The target was the DUF7342 family protein from Halomicroarcula marina.

Target sequence: MVSSVHESVQADPNWVTLLENVYGASETDRRVFAVIADLDGPVTVDEIAERIHRHRSTVSRSLTRLVDAGLIERMTRDDSGPSYRYVYRMRDADALADEMHRLLSAWYVRMDERIGEFARQSA

Starting binder sequence: SVEEIVEEFERQLREATNEFRRSLRELKERGASEDEYRAALRRFYDSAKGVFRDFLQALAAHAAN

A model of the two together, with the target as the first chain:
Amino acid sequence: MVSSVHESVQADPNWVTLLENVYGASETDRRVFAVIADLDGPVTVDEIAERIHRHRSTVSRSLTRLVDAGLIERMTRDDSGPSYRYVYRMRDADALADEMHRLLSAWYVRMDERIGEFARQSA
Amino acid sequence: SVEEIVEEFERQLREATNEFRRSLRELKERGASEDEYRAALRRFYDSAKGVFRDFLQALAAHAAN
Repeated sequence: MVSSVHESVQADPNWVTLLENVYGASETDRRVFAVIADLDGPVTVDEIAERIHRHRSTVSRSLTRLVDAGLIERMTRDDSGPSYRYVYRMRDADALADEMHRLLSAWYVRMDERIGEFARQSA
Repeated sequence: SVEEIVEEFERQLREATNEFRRSLRELKERGASEDEYRAALRRFYDSAKGVFRDFLQALAAHAAN
């Protein structure tokens, strides 16, 4: 049983990490995002890796984190070949804003519920 | 640059998060009420919204130039 409201809030080990993981990232993630934001078109993992002088696998993991965070979008490049290639681009400005505010609002609701749940259990 | 914009966003968000953590420690020391915890959460939420707005505005300004 959680012994206090403060302990319930503190016992959520991922609430701060969730926000930092969504929008705060490694130096590589910042550089990958910057390359994509500066280019006005979809780019491949190889193009990014070349520009920032990093291994393809490192860039690929970074791209996955940025897609999961909602900061960039992944698309498949056309239907001209037997194997699909992923390309990445900035989300539309309105879509990015909507996603960022949605994530923050969802986090707020979860934290408010945790405070309320703890108080009810302690009553 | 975009990299600088992202770094500033991360710095501001971390600062807001650290302020929230300090508030939680102070509330624990006082044995504060549920309402006081909710007020601290609300202040952090409002602060984080401002950080997000600044970031989005900076990105939009960069794209326009």

The structures and binding effects described here, however plausible, were computed and not measured.

## Mutant 1

The binder substitutions R14->K, F20->L, R25->Q and F55->R together gave far weaker predicted binding than the parent, the starting design. The mutant could not be placed reliably on the target. In the parent, F20 had rested against target W107, and F55 against target F33 and M100. A charged arginine in that second, nonpolar site was a plausible cause, though it was not tested separately.

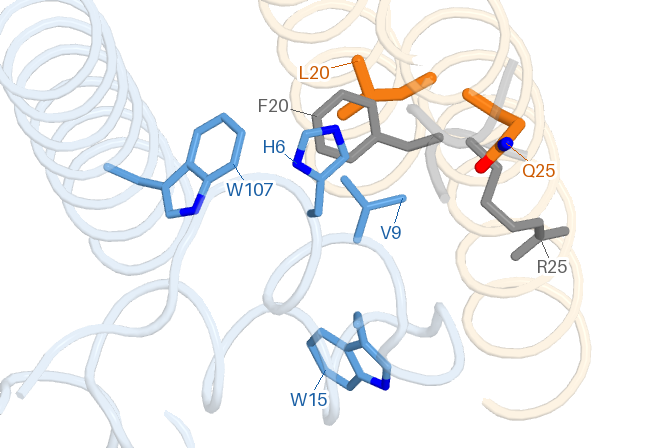
F20->L and R25->Q near target H6, V9, W15 and W107, with old side chains in gray, new ones in orange and target residues in blue. The close-ups each come from a single predicted structure, whose polar contacts are dashed; some don't hold up in repeat predictions, and the text doesn't count them.

## Mutant 2

According to the model, E10->D, R42->E, F52->W and L56->A probably lowered affinity greatly, and no dependable complex emerged. Binder E10 had formed a salt bridge with target R30, and R42 had lain against target Y108. F52 and L56 had together covered target L96, A97, M100, H101 and L104. Enlarging one of these neighbors while shrinking the other may have spoiled the fit.

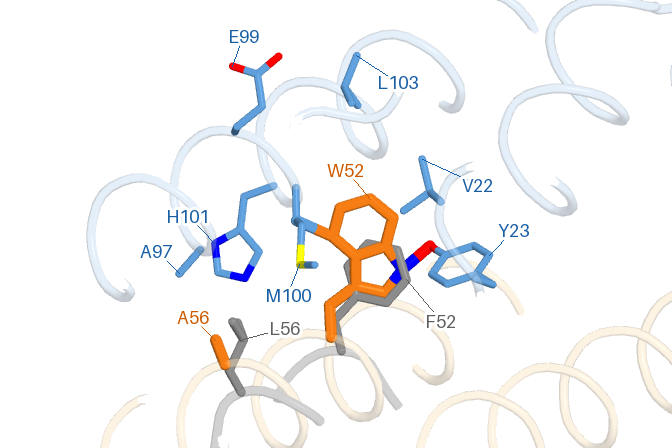
F52->W and L56->A near target Y23, A97, M100 and H101.

## Mutant 3

The next substitution evaluated was K28->E, and the result was a looser predicted binder than the parent. Binder K28 had touched target H6, whereas the glutamate touched S4 and left H6 to binder R25. Binder E34 also lost its contact with target I115. The site may have preferred the longer hydrocarbon stem of lysine to a shorter acid.

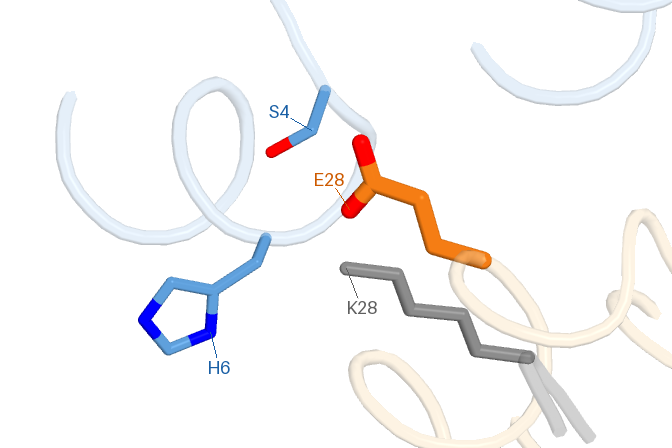
K28->E beside target S4 and H6.

## Mutant 4

With E3->R, F44->L, F55->W and L56->V, the binder was predicted to bind much worse. Binder W55 added target L71 and L96 to the contacts of F55, but V56 withdrew from target L96 and M100, touching A93 and A97. L44 kept target W107 and exchanged L19 for W15, R3 remained peripheral, and binder E7 lost its salt bridge to target R30. The wider reach of tryptophan evidently did not compensate for the other changes.

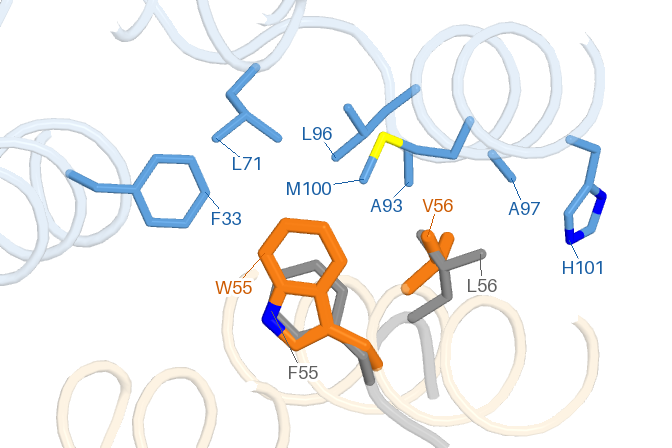
F55->W and L56->V among target F33, L71, L96, A97 and M100.

## Mutant 5

In the model, E3->L probably left affinity about unchanged. The binder's glutamate had only grazed the target, while leucine lay against target R30, R31 and A34. However, binder E7 lost its salt bridge to R30, and binder V2 exchanged target F33 for D38. Gains and losses may have offset each other, and the parent was retained.

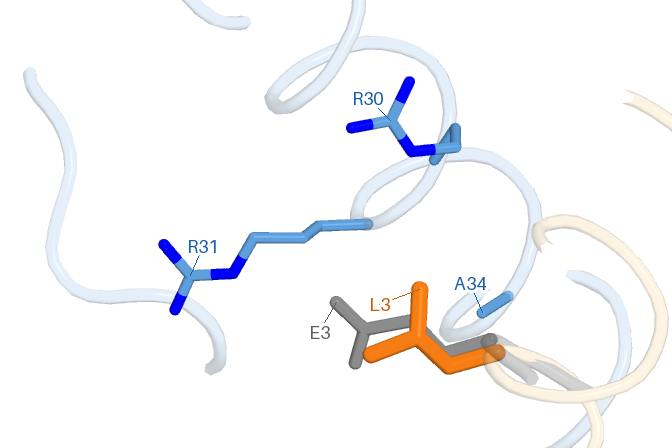
E3->L beside target R30, R31 and A34.

## Mutant 6

When E34->D was evaluated, the result was a far looser predicted binder, with no reliable position on the target. Binder E34 had lain against target I115 and A119. Aspartate keeps the charge, but it is shorter by a methylene group and less favorable in a helix. Either difference might have mattered, although these modest contacts did not explain so large an effect.

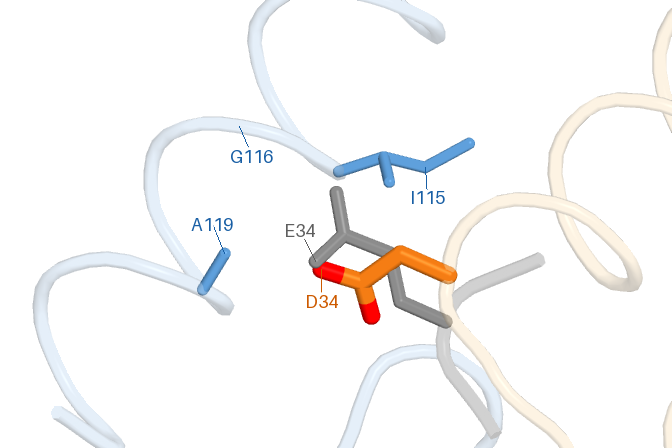
E34->D near target I115, G116 and A119.

## Mutant 7

The K28->T mutant was predicted to bind the target worse than the parent. Threonine gave up the contact with target H6 and found no lasting replacement. New contacts from binder V2 to target D38 and binder T17 to target W15 did not make up for this. As with glutamate, a short polar side chain appeared to offer too little nonpolar surface here.

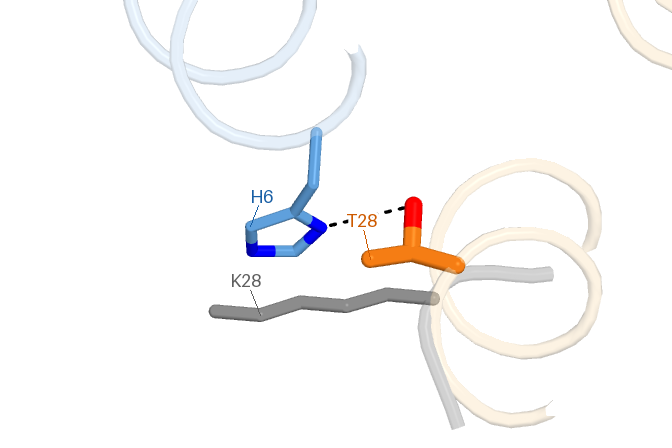
K28->T near target H6.

## Mutant 8

By the model's estimate, E3->A, R25->E, R38->N and F44->V probably reduced affinity sharply, and the binding mode became uncertain. Binder R38 had made a salt bridge with target D112 and a hydrogen bond to its backbone, and asparagine has neither the charge nor the reach of arginine. Binder F44 had covered target L19 and W107 with a ring much larger than valine. These seemed likelier causes than the changes at peripheral positions 3 and 25.

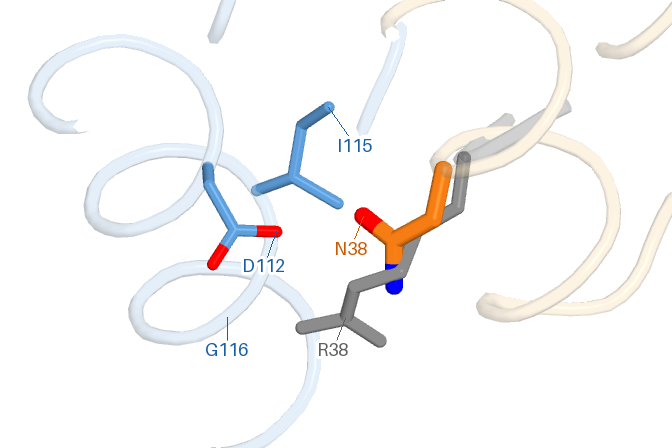
R38->N near target D112, I115 and G116.

## Mutant 9

The combination evaluated next was V2->A, K28->I, Y37->M and F52->I, which produced a tighter predicted binder. Binder I28 and M37 both left target H6, sacrificing the tyrosine's hydrogen bond, and reached target F118. I28 also touched target V5, and M37 kept I115. Binder I52 preserved the contacts with target M100, H101 and L104, while A2 retained only target A34.

The nonpolar cluster around target F118 was an attractive explanation, as was a new contact between binder F20 and target M111, but no substitution was isolated. All four were carried forward, and this mutant became the parent.

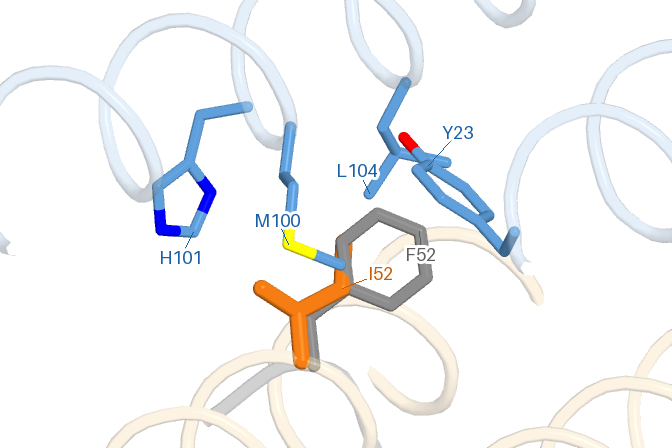
F52->I among target Y23, M100, H101 and L104.

## Mutant 10

With F9->L, I28->A, R38->K and I52->M, predicted binding was worse than that of the new parent. Binder L9 lost target M100, M52 lost target L104, and both A28 and M37 lost target F118. K38 kept the salt bridge to target D112 but not the backbone hydrogen bond. Thinner nonpolar packing at several sites probably outweighed the contacts gained by binder A2 and E10.

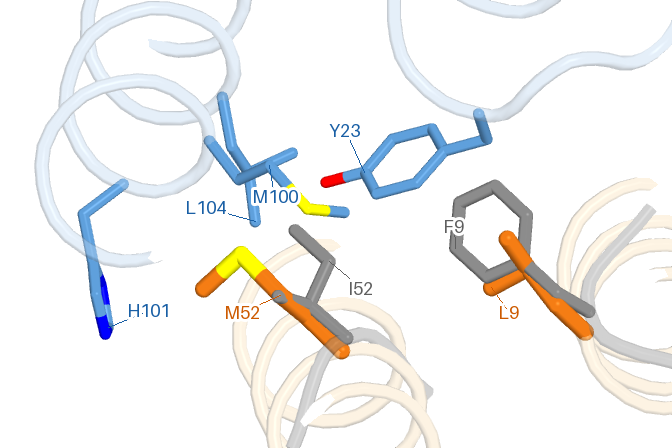
I52->M and F9->L near target Y23, M100, H101 and L104.

## Mutant 11

The model indicated that F20->L probably had little effect on affinity, so the parent stood. Leucine still met target W107 but no longer reached M111. Elsewhere, binder E7 lost its salt bridge to target R30, while binder E10 packed against that arginine. An aromatic ring thus seemed unnecessary at position 20 in this background.

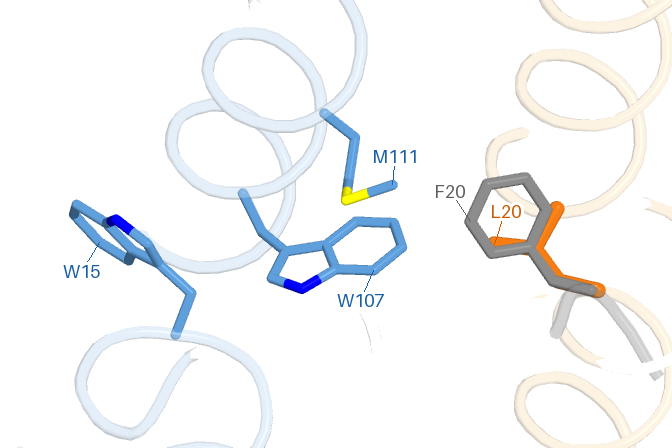
F20->L near target W15, W107 and M111.

## Mutant 12

Evaluation of R38->Q, A48->L, I52->P and L56->K gave a much looser predicted binder. Binder Q38 hydrogen-bonded to target D112 but could not form a salt bridge. P52 lost target L104, which L48 only brushed, and proline tends to disrupt a helix. K56 gained a salt bridge to target D94 while leaving L96, and binder L59 lost target F33. The new ion pair apparently could not repay these losses.

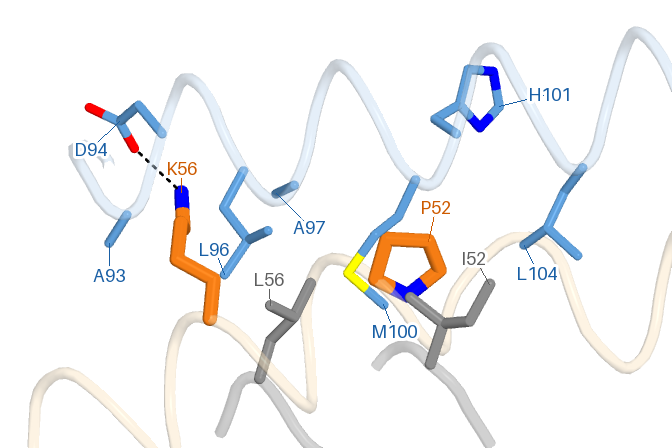
I52->P and L56->K near target D94, L96, A97, M100, H101 and L104.

## Mutant 13

The mutant carrying R21->K, M37->F, R38->K and Y45->F was predicted to bind about as well as the parent, and was not adopted. Binder K38 retained the salt bridge to target D112, and F45 still covered target L104 and Y108. F37 kept target I115 and exchanged F118 for V5, binder I28 also left F118, and K21 made no persistent contact. The arginine's backbone hydrogen bond and the tyrosine's hydroxyl both appeared dispensable in this combination.

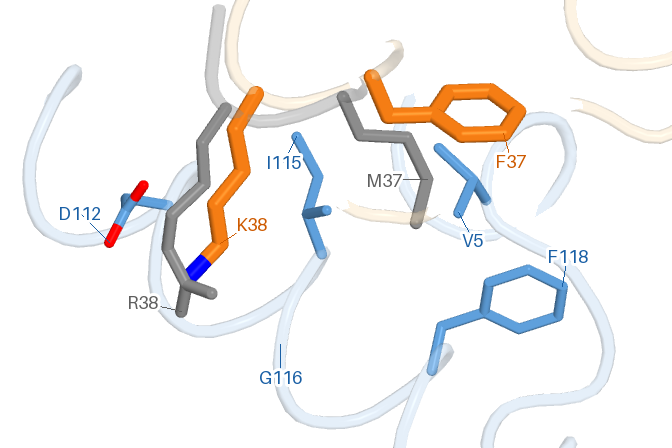
R38->K and M37->F near target V5, D112, I115 and F118.

## Mutant 14

According to the model, F20->L, E34->Q, F55->M and H62->W probably caused a large drop in affinity. Binder M55 lost target F33, W62 lacked the histidine's hydrogen bond to target D38, and binder F9 lost target M100. L20 scarcely reached target W107, while Q34 kept the contact with target A119. Because F20->L alone had been neutral, the other substitutions, or their combination with it, were more likely responsible.

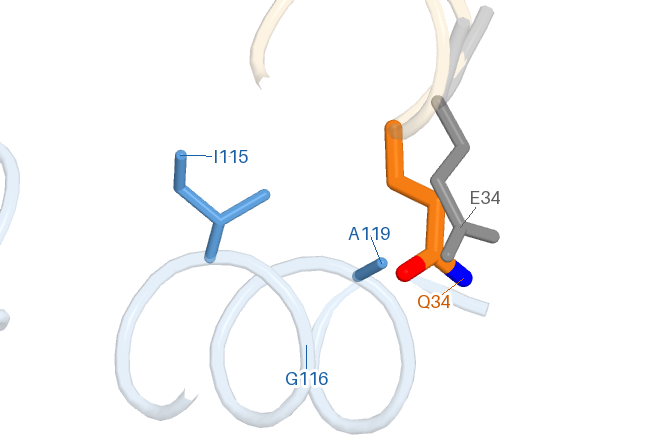
E34->Q near target I115, G116 and A119.

## Mutant 15

The substitutions evaluated here were L13->T, E34->Q, L41->F and F55->W, and the resulting binder was predicted to be far looser. Binder T13 lost target L19, and W55 lost target M100. F41 kept target W107, Y108, M111 and I115 but not D112, and binder F20 parted from W107. The larger rings may have fitted poorly in sites that were already filled. Q34 again touched target A119, so the contacts did not reveal whether it contributed.

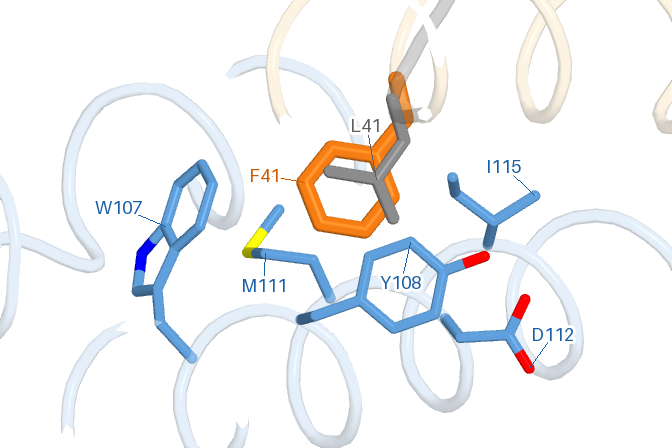
L41->F among target W107, Y108, M111, D112 and I115.

## Mutant 16

With F9->H, F20->K, L24->N and R42->E, the binder was expected to bind worse. Binder K20 formed a salt bridge with target D12, K20 and N24 hydrogen-bonded to the backbone of target residues 9 to 11, and E42 hydrogen-bonded to target Y108. Meanwhile, H9 lost target M100, K20 lost target M111, and binder I28 lost target F118. Polar groups must shed water to pair, which may explain why the new bonds did not replace the nonpolar packing.

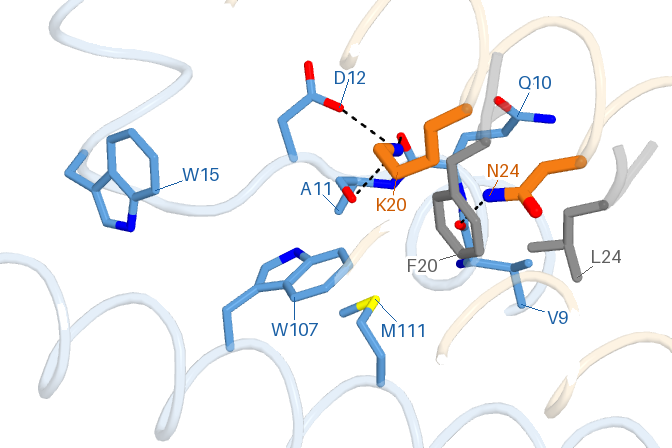
F20->K and L24->N near target V9, Q10, A11, D12, W107 and M111.

## Mutant 17

In the model, R21->V probably made little difference to affinity, and it was not kept. The binder's arginine had only skimmed target W15. Valine touched target H6, and binder L24 gained target V5. Contacts with this N-terminal stretch of the target shifted from mutant to mutant, suggesting that it was an unreliable anchor.

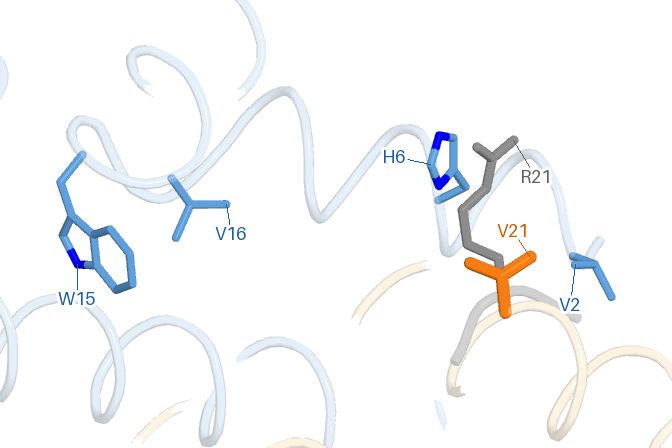
R21->V near target V2, H6, W15 and V16.

## Mutant 18

Evaluated alone, M37->F gave a binder predicted to be about as tight as the parent, which was retained. Phenylalanine kept target I115, but both it and binder I28 lost target F118. Binder E7 lost its salt bridge to target R30, while binder E10 gained packing there. This tolerance weakened the idea that F118 contact alone explained the gain in mutant 9.

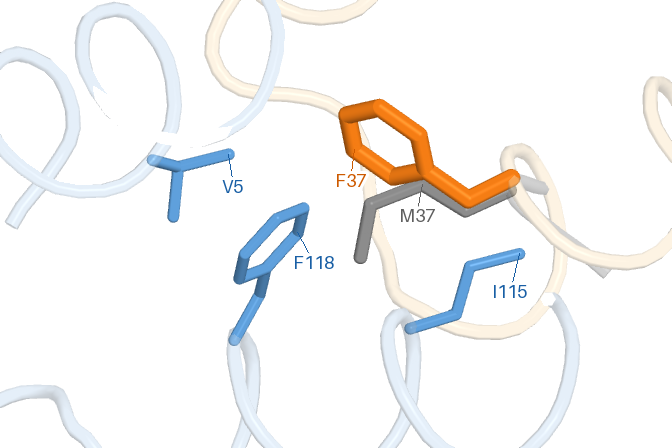
M37->F near target V5, I115 and F118.

## Mutant 19

The E10->F mutant was predicted to bind the target better than the parent. Binder E10 had offered a salt bridge to target R30, whereas phenylalanine spread across target E20, Y23, G24, A25 and R30. Binder L13 also gained target E20, and binder A2 gained target A37. Covering this patch with a broad ring was apparently worth more than the ion pair, even though binder R14 now lay near the like charge of target R30 and binder F20 lost target M111. The substitution was kept.

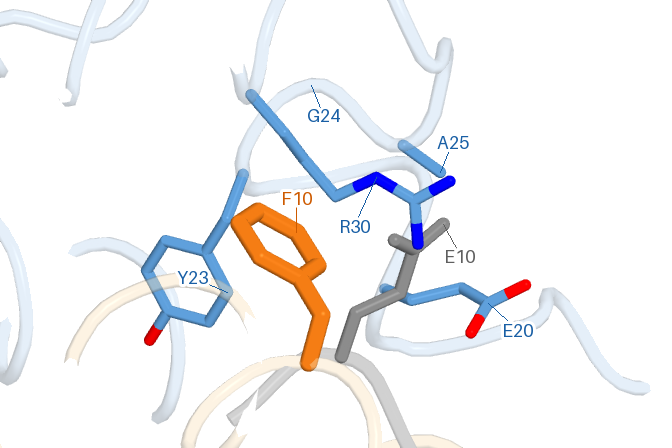
E10->F against target E20, Y23, G24, A25 and R30.

## The final design and the target's preferences

Mutant 19 was the best design overall, combining V2->A, E10->F, K28->I, Y37->M and F52->I. Its modelled interface was confident, and its predicted binding was far better than that of the starting design.

Final binder sequence: SAEEIVEEFFRQLREATNEFRRSLRELIERGASEDEMRAALRRFYDSAKGVIRDFLQALAAHAAN

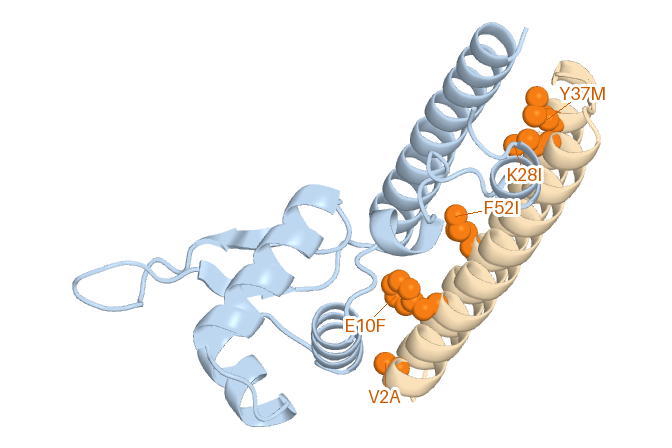
The final complex, with the target in pale blue, the binder in pale orange and the side chains that differ from the start as orange spheres.

The predictions favored a largely nonpolar face spanning both binder helices. On the first helix, the clearest preference was for phenylalanine at position 10, beside target Y23, G24 and R30. Binder F9 and L13 extended the packing to target M100 and L19. Position 20 accepted phenylalanine or leucine against target W107, and the best design had isoleucine at 28, near target F118.

On the second helix, binder L41, F44 and Y45 covered the surface around target W107 and Y108, and I52, F55 and L56 covered that around target F33, L96, M100 and L104. Position 37 accepted methionine or phenylalanine against target I115. The favored polar features were a long positive side chain at 38, facing target D112, and glutamate at 34, although the reason for the latter remained unclear. Positions 3 and 21 tolerated nonpolar replacements without benefit.

The predictions disfavored aspartate at 34 and glutamate or threonine at 28. Every mutant that replaced F9, L41, F44, F55 or L56, or removed the charge at 38, also fared worse, although each carried other substitutions. On this target, the models favored well-fitted nonpolar packing over additional salt bridges and hydrogen bonds made at its expense.